Scientist: A glutamine in a loop of bacterial ATPase P stands out at this site, with a phenylalanine and a leucine on the adjoining helix. Our starting point is a 92-residue minibinder.

The target sequence is: MLKLEIPGRSDILLKGIVFDMNGTLTVDGELAAKDRELLMLLAGKLEVYVLTADTFGTAATMFAGLPLEICRLKGQTGFLEKKKFIDSRDSSSLAAVGNGYNDHLMLQSAALGICVLGEEGAHPLTITHADLIVPSTGAALELFLHPLRLVAGLRR

The starting binder is: GRISRERRRELKERRRELFREIGRILYKAEYEDEEIDEEELEEYLELLEELEDEAFIDLAEQVKVPDKDEEDKERLEELMAELREVVAELRQ

Predicted complex (target, then binder):
């Protein structure tokens, strides 16, 4: 559980983080070794969920040995499934991290939305719905491992 | 010219109907080979009705209707063409 005391806005108490996989945790379908190490550290502190259609069937191997939950999406886009994942849970205790068009409602629904504007880019609607924008997967993961960075970016 | 209050109301109702008709096709294509759960479908349609016109149109253009569902493809094209006309008139 991670408490964020943010000057100029309500405090946030995070129990978990929901990540989109492609374009957010991966670049060209690959999870960098350093980012995998950061995920291990993060999953020891917070509940970690990875949402993916997993069209290539690689998620189980990629995240093997990490104490996180892989949530397979049934739809082509997963657009509304991602939003429903947040809404069916205690949304006030969840952060969401994404980059693509199909993440924008998920980011809007979460207590904290992070957009990764990395090597695969980010959709303008997802940028607009984010509370913070970070330049890479690693930067997104390190925000939650160094909460003062989150506070610095969110304070008003 | 400006459209009347009555015409605007008619167009907004037609837009809502089009969102729902298109949404049924999108839902079927999104979850192909799944049996339709009417409660889940209604939830999907309600969320689609909350989208702004351009976001809805972008979603509709992203979802691929399977080649085996030729009637759905043709119907979707007709509905989308009408939706674009309705949206354009509402902006006048």
């Amino acid at each position: 559980m991670l408490k964020l005391e943010i000057p100029g806005r309500s405090d946030i108490l995070l129990k978990g983080i929901v990540f989109d996989m492609n374009g957010t945790l991966t670049v060209d379908g690959e999870l960098a070794a350093k980012d995998r190490e950061l995920l291990m550290l993060l999953a020891g502190k917070l509940e970690v969920y990875v949402l993916t259609a997993d069209t290539f069937g690689t998620a189980a191997t990629m995240f093997a040995g990490l104490p996180l939950e892989i949530c397979r999406l049934k739809g082509q886009t997963g657009f509304l499934e991602k939003k429903k994942f947040i809404d069916s849970r205690d949304s006030s205790s969840l952060a969401a991290v994404g980059n693509g068009y199909n993440d924008h409602l998920m980011l809007q629904s979460a207590a904290l939305g992070i957009c990764v504007l990395g090597e695969e880019g980010a959709h303008p609607l997802t940028i607009t719905h984010a509370d913070l924008i970070v330049p890479s997967t690693g930067a997104a993961l390190e925000l939650f491992l160094h909460p003062l960075r989150l506070v610095a970016g969110l304070r008003r | 010219g400006r459209i009347s209050r009555e015409r605007r109301r008619e167009l907004k109702e037609r837009r809502r109907e089009l969102f729902r008709e298109i949404g049924r096709i999108l839902y079927k294509a999104e979850y192909e080979d799944e049996e339709i759960d009417e409660e889940e479908l209604e939830e999907y349609l309600e969320l689609l009705e909350e989208l702004e016109d351009e976001a809805f149109i972008d979603l509709a253009e992203q979802v691929k209707v399977p080649d085996k569902d030729e009637e759905d493809k043709e119907r979707l094209e007709e509905l989308m063409a009408e939706l674009r006309e309705v949206v354009a008139e509402l902006r006048q």

Colleague: Every structure and binding outcome we discuss is a computed prediction, with no measurement behind it.

Scientist: Does Glu42Lys/Val63Ile push the binder's affinity up or down? Glu42, in its second helix, has no lasting target contact, and loop residue Val63 grazes the target's Gln76 and Thr77.

Colleague: Up, by prediction, so this becomes the running best. Ile63 rests against target Thr77, while Lys42 stays unengaged. The extra carbon may improve the fit, though neither swap is tested alone.

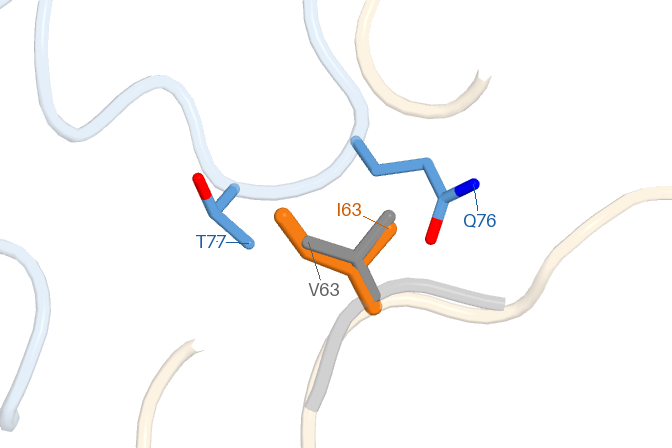
Val63Ile beside target Gln76 and Thr77, with the old side chain gray, the new one orange and target residues blue. Here and below, any dashes link polar atoms that lie close in one sampled model; some don't hold up in repeat predictions, and the text doesn't count them.

Scientist: Is binding preserved, improved or reduced after Ala29Tyr/Ala55Ile? These alanines, in the first and third helices, make backbone hydrogen bonds to target Gln76 and Tyr101, respectively.

Colleague: Greatly reduced, in the model, and the binder has no reliable placement. Where its backbone comes so close to the target, bulky side chains may not fit.

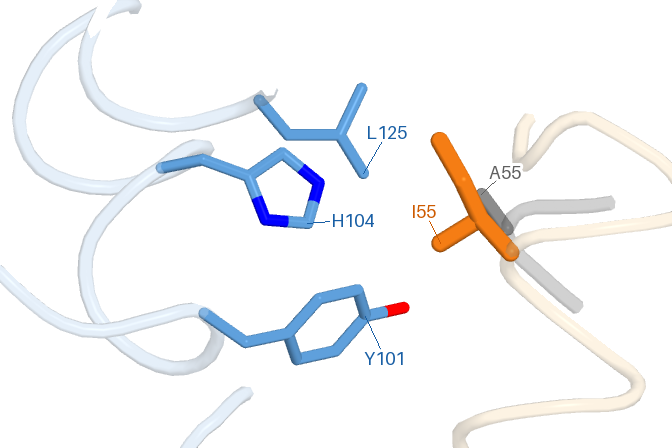
Ala55Ile, overlaid on the earlier pose, near target Tyr101, His104 and Leu125.

Scientist: Would Glu30Trp/Asp58Val beat the running best? Glu30, in the first helix, lies along target Gly75 to Thr77, hydrogen-bonding to the backbone from Gln76 to Gly78 and to Thr77's side chain. Asp58, in the third, brushes target Tyr101.

Colleague: Probably not; it is predicted to fall far short. No dependable pose emerges, but tryptophan presumably cannot replace a carboxylate that accepts hydrogen bonds from that loop.

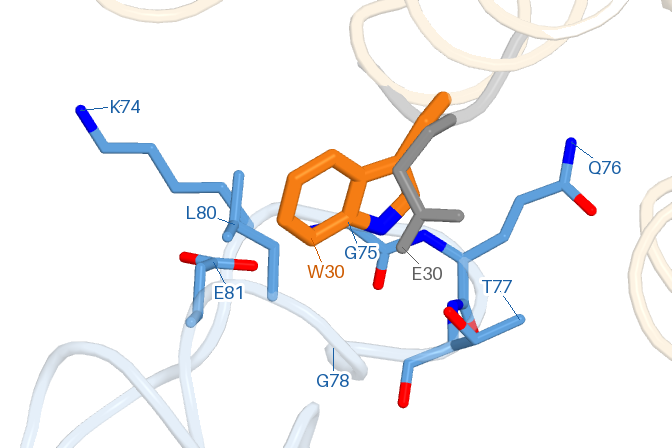
Glu30Trp, overlaid on the earlier pose, beside the target loop from Lys74 to Gly78.

Scientist: Which way does Glu30Val/Glu40Trp move affinity? Glu30 holds that loop, and Glu40, in the second helix, forms a salt bridge with target Lys84.

Colleague: Down, as computed. Val30 only skims the target, while Trp40 lies against target Leu80 and Lys84. The binder shifts, gaining salt bridges to target Lys74 and Lys83 but losing those to Lys84 and its Ala29 bond to target Gln76. The new contacts apparently cannot repay the lost ones.

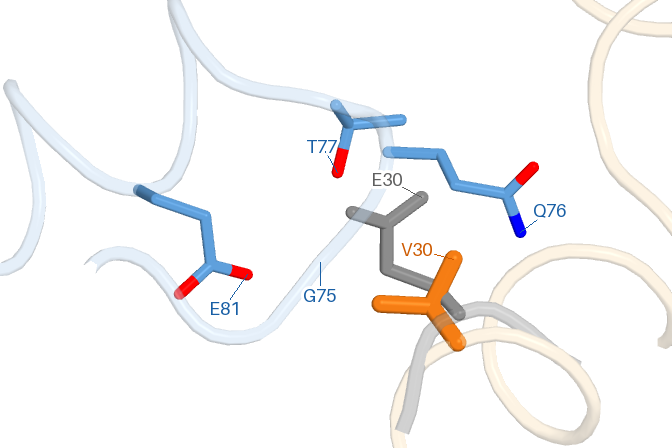
Glu30Val near target Gln76, Thr77 and Glu81, with the old binder overlaid on the new pose.

Scientist: How does binding fare with Glu30Asp/Lys68Glu? The acid bonded to the target loop gets shorter, and Lys68, a loop residue without stable target contact, reverses charge.

Colleague: Predicted binding drops sharply, with no trustworthy pose. Altered reach or charge might matter in this background, but the contacts don't settle it.

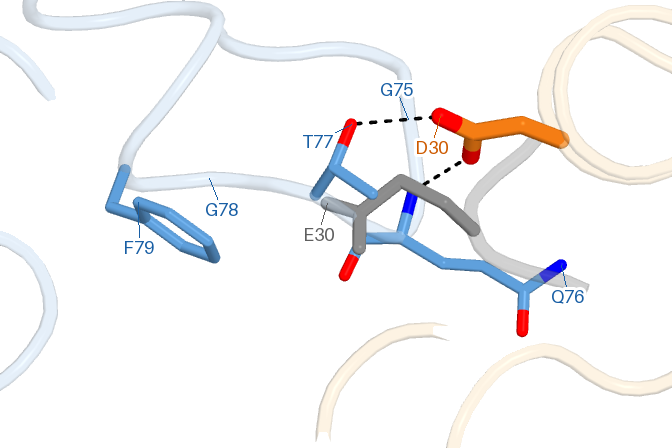
Glu30Asp beside target Gly75 through Phe79.

Scientist: If Glu30Asp/Glu32Ala were built, would it beat the running best? It shortens the same loop-binding acid and trims Glu32, a binder loop residue with no regular target partner.

Colleague: Probably not; it models far worse, again without a settled pose. The shared Asp30 is a suspect in this background, though neither variant isolates it.

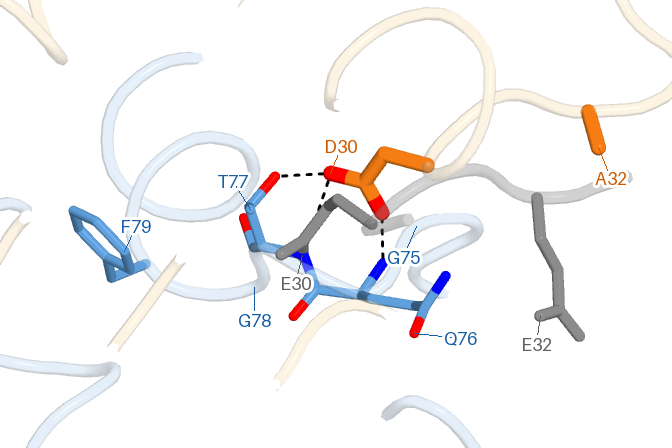
Glu30Asp/Glu32Ala with target Gly75 through Phe79.

Scientist: I'd welcome your opinion on whether Leu47Tyr/Gln62Met raises or lowers affinity. Leu47, in the second helix, touches target Leu80 and Lys83. Gln62, in the third, meets target Thr77 and hydrogen-bonds to Asn102.

Colleague: Neither, the prediction suggests, so the running best stays. Tyr47 keeps only target Leu80. Met62 keeps Thr77 and loses the hydrogen bond, but both it and binder Asp58 now press against target Tyr101. Gains and losses may cancel.

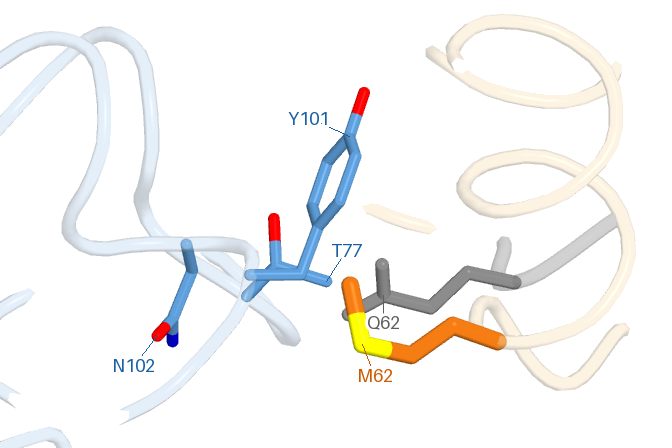
Gln62Met among target Thr77, Tyr101 and Asn102.

Scientist: Does Glu49Asp/Ala55Val preserve, improve or reduce binding? Glu49, in the second helix, has no persistent contact, while Ala55 has its backbone bond to target Tyr101.

Colleague: It reduces predicted binding and leaves the pose uncertain. Like isoleucine, valine branches near the backbone and may crowd this spot, though Asp49 could contribute.

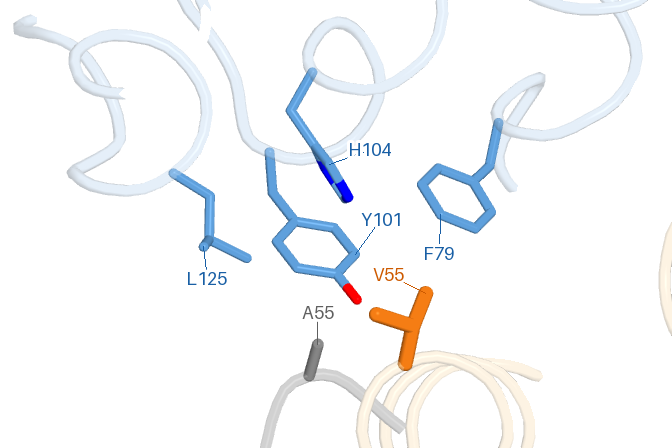
Ala55Val near target Phe79, Tyr101, His104 and Leu125.

Scientist: Would Glu30Leu/Leu51Ile outdo the running best? Glu30 bonds to the target loop, and Leu51, in a binder loop, leans on target Phe79.

Colleague: Probably not; expected binding is much weaker, and no convincing complex forms. Leucine's side chain cannot hydrogen-bond, a plausible cost at position 30, and reshaping position 51 may add to it.

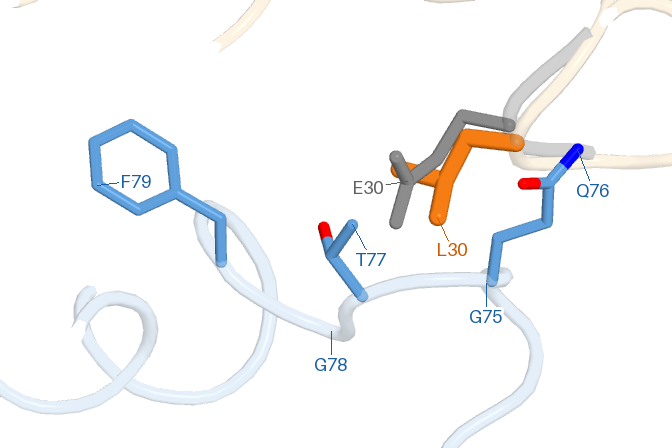
Glu30Leu, overlaid on the earlier pose, beside target Gly75 through Phe79.

Scientist: Does affinity rise or fall with Ala29Ser/Tyr44Phe? Ala29's backbone bonds to target Gln76, and Tyr44, in the second helix, sits against target Leu80.

Colleague: It falls steeply in the prediction. One hydroxyl is added and another removed, yet the binder can no longer be placed reliably. The earlier contacts don't explain so large an effect.

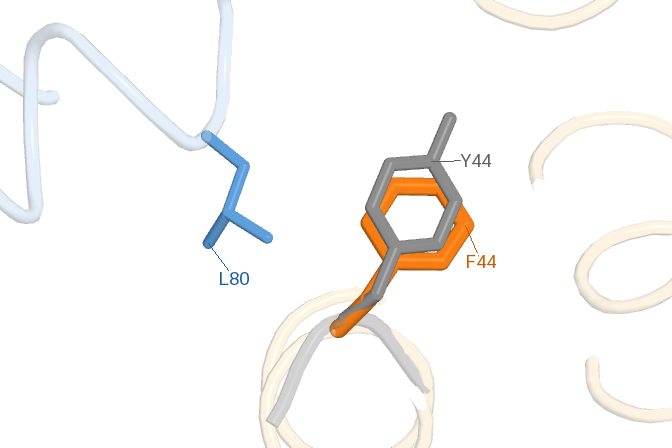
Tyr44Phe, overlaid on the earlier pose, beside target Leu80.

Scientist: What becomes of binding after Asp58Phe/Leu59Val, both in the third helix? Asp58 grazes target Tyr101, and Leu59 nestles against target Phe79 and Tyr101.

Colleague: It is reduced, as modelled. Phe58 reaches target Tyr101, His123 and Leu125, but Val59 leaves both rings and merely brushes target His104. Binder Ala55 and Gln62 also lose their hydrogen bonds. Leucine's shape may matter more than added contact at the edge.

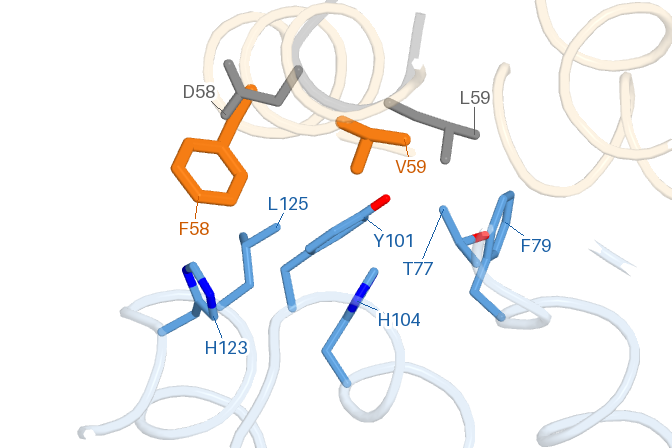
Asp58Phe/Leu59Val with target Phe79, Tyr101, His104, His123 and Leu125.

Scientist: Would an Ala55Ser/Lys64Tyr variant beat the running best? Ala55 and loop residue Lys64 make backbone bonds to target Tyr101 and Gln76, respectively.

Colleague: Probably not; it is computed to fall short. Both bonds survive, although binder Gln62 slips off target Thr77. Position 55 may prefer alanine's small, nonpolar side chain, but Tyr64 could equally be responsible.

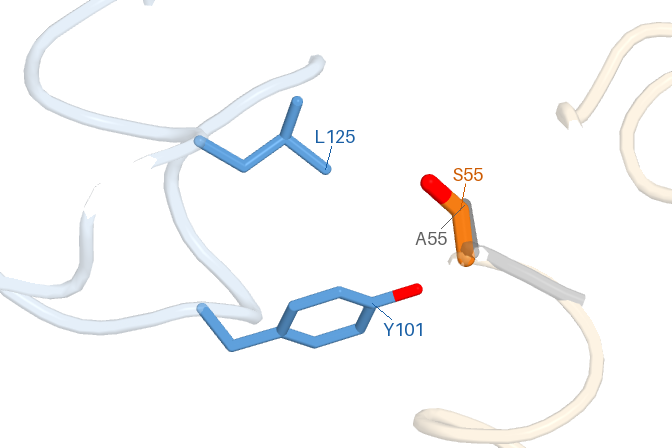
Ala55Ser near target Tyr101 and Leu125.

Scientist: Is it up or down for Glu35Pro/Leu51Phe? Both lie in binder loops, Glu35 without a steady partner and Leu51 against target Phe79.

Colleague: Predicted affinity goes up, and both swaps join the running best. Phe51 touches target Phe79 and also Leu105, while binder Leu47 loses target Leu80. The larger ring plausibly covers more hydrophobic surface. Pro35 makes no lasting contact but might stiffen its loop.

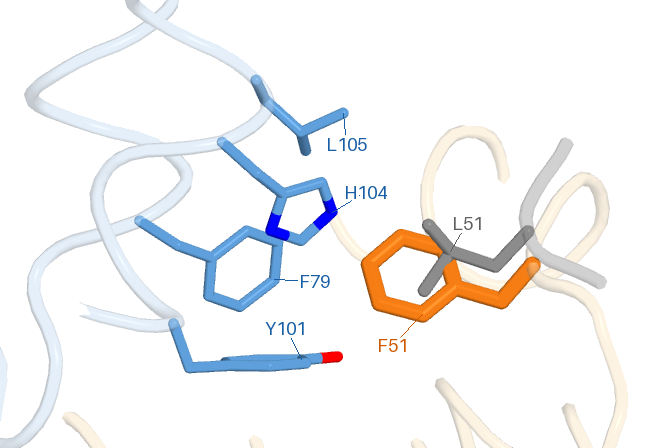
Leu51Phe among target Phe79, Tyr101, His104 and Leu105.

Scientist: Is binding preserved, improved or reduced following Glu30Gln/Ile63Asn? Glu30 retains its bonds to the target loop, and Ile63 touches target Thr77.

Colleague: Heavily reduced, by prediction, with no credible pose. A neutral amide may hold backbone NH groups less well than a carboxylate, and Asn63 gives up a hydrophobic side chain. Either could hurt.

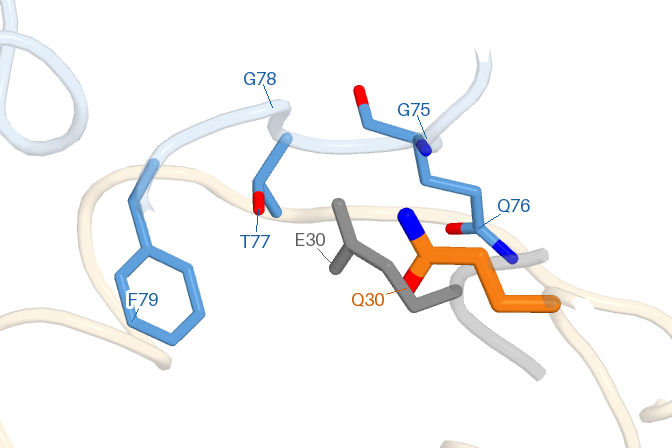
Glu30Gln, overlaid on the earlier pose, beside target Gly75 through Phe79.

Scientist: Assuming Glu30Asp/Leu48Val were built, would it beat the running best? Glu30 holds the loop but sits near the target's like-charged Glu81. Leu48, in the second helix, currently touches target Phe79.

Colleague: Most likely, yes; it is predicted to bind better and becomes the running best. Asp30 keeps the bonds to target Gln76 and Thr77, loses the one to Gly78, and is no longer close to Glu81, perhaps easing repulsion. Val48 still meets target Phe79, and binder Asp58 settles against target Tyr101. Since earlier Asp30 variants fared badly, the outcome seems to depend on the accompanying swaps, here Val48 and the inherited Pro35 and Phe51.

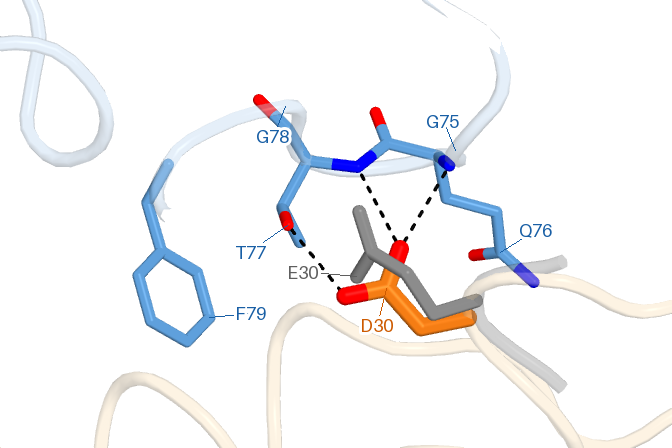
Glu30Asp against target Gly75 through Phe79.

Scientist: In which direction does Tyr44Val/Leu59Ile push affinity? Tyr44 lies against target Phe79 and Leu80, and Leu59 against target Phe79 and Tyr101.

Colleague: Far down, in the model, with the pose unresolved. Both replacements branch near the backbone, which tends to suit helices less well and may spoil the fit around target Phe79.

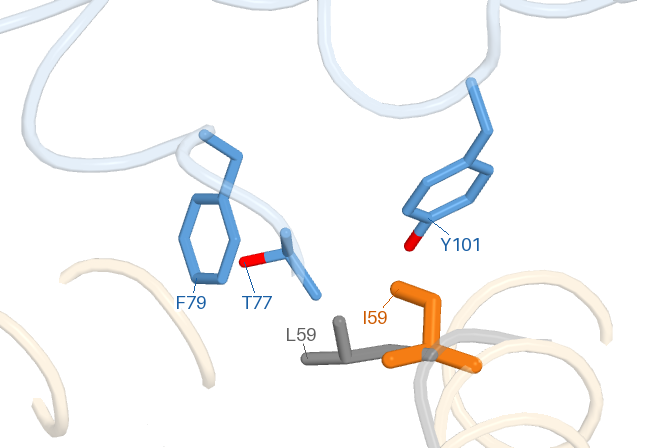
Leu59Ile, overlaid on the earlier pose, near target Thr77, Phe79 and Tyr101.

Scientist: Which design is best overall?

Colleague: The one carrying Glu30Asp/Glu35Pro/Glu42Lys/Leu48Val/Leu51Phe/Val63Ile. It is predicted to bind far better than the start, with a confidently modelled interface.

Its sequence is: GRISRERRRELKERRRELFREIGRILYKADYEDEPIDEEELKEYLELVEEFEDEAFIDLAEQIKVPDKDEEDKERLEELMAELREVVAELRQ

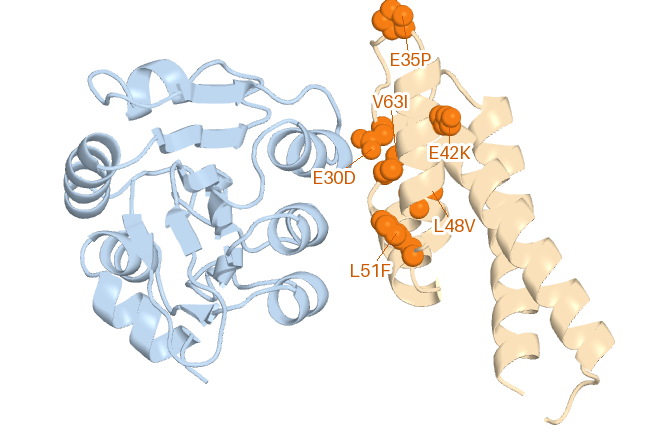
The final complex, with the target pale blue, the binder pale orange and side chains that differ from the start as orange spheres.

Scientist: So what does this target want from a binder?

Colleague: The predictions favor a carboxylate at binder position 30, hydrogen-bonded to the target's Gln76 and Thr77. Glutamate serves in several backgrounds, aspartate only in the final one. Backbone bonds from binder positions 29 and 64 support it, with Ile63 against target Thr77.

They also favor hydrophobic cover for target Phe79, Leu80, Tyr101 and Leu105, supplied by binder Tyr44, Val48, Phe51 and Leu59, with a small alanine at 55. Nearby, binder Glu43 pairs with target Lys84, and positions 47 and 62 appear to allow some variation.

Because the swaps come in pairs, individual blame is uncertain. Still, the predictions argue against uncharged residues at binder position 30, anything larger than alanine at 29 or 55, valine or isoleucine at 59, and replacing Tyr44.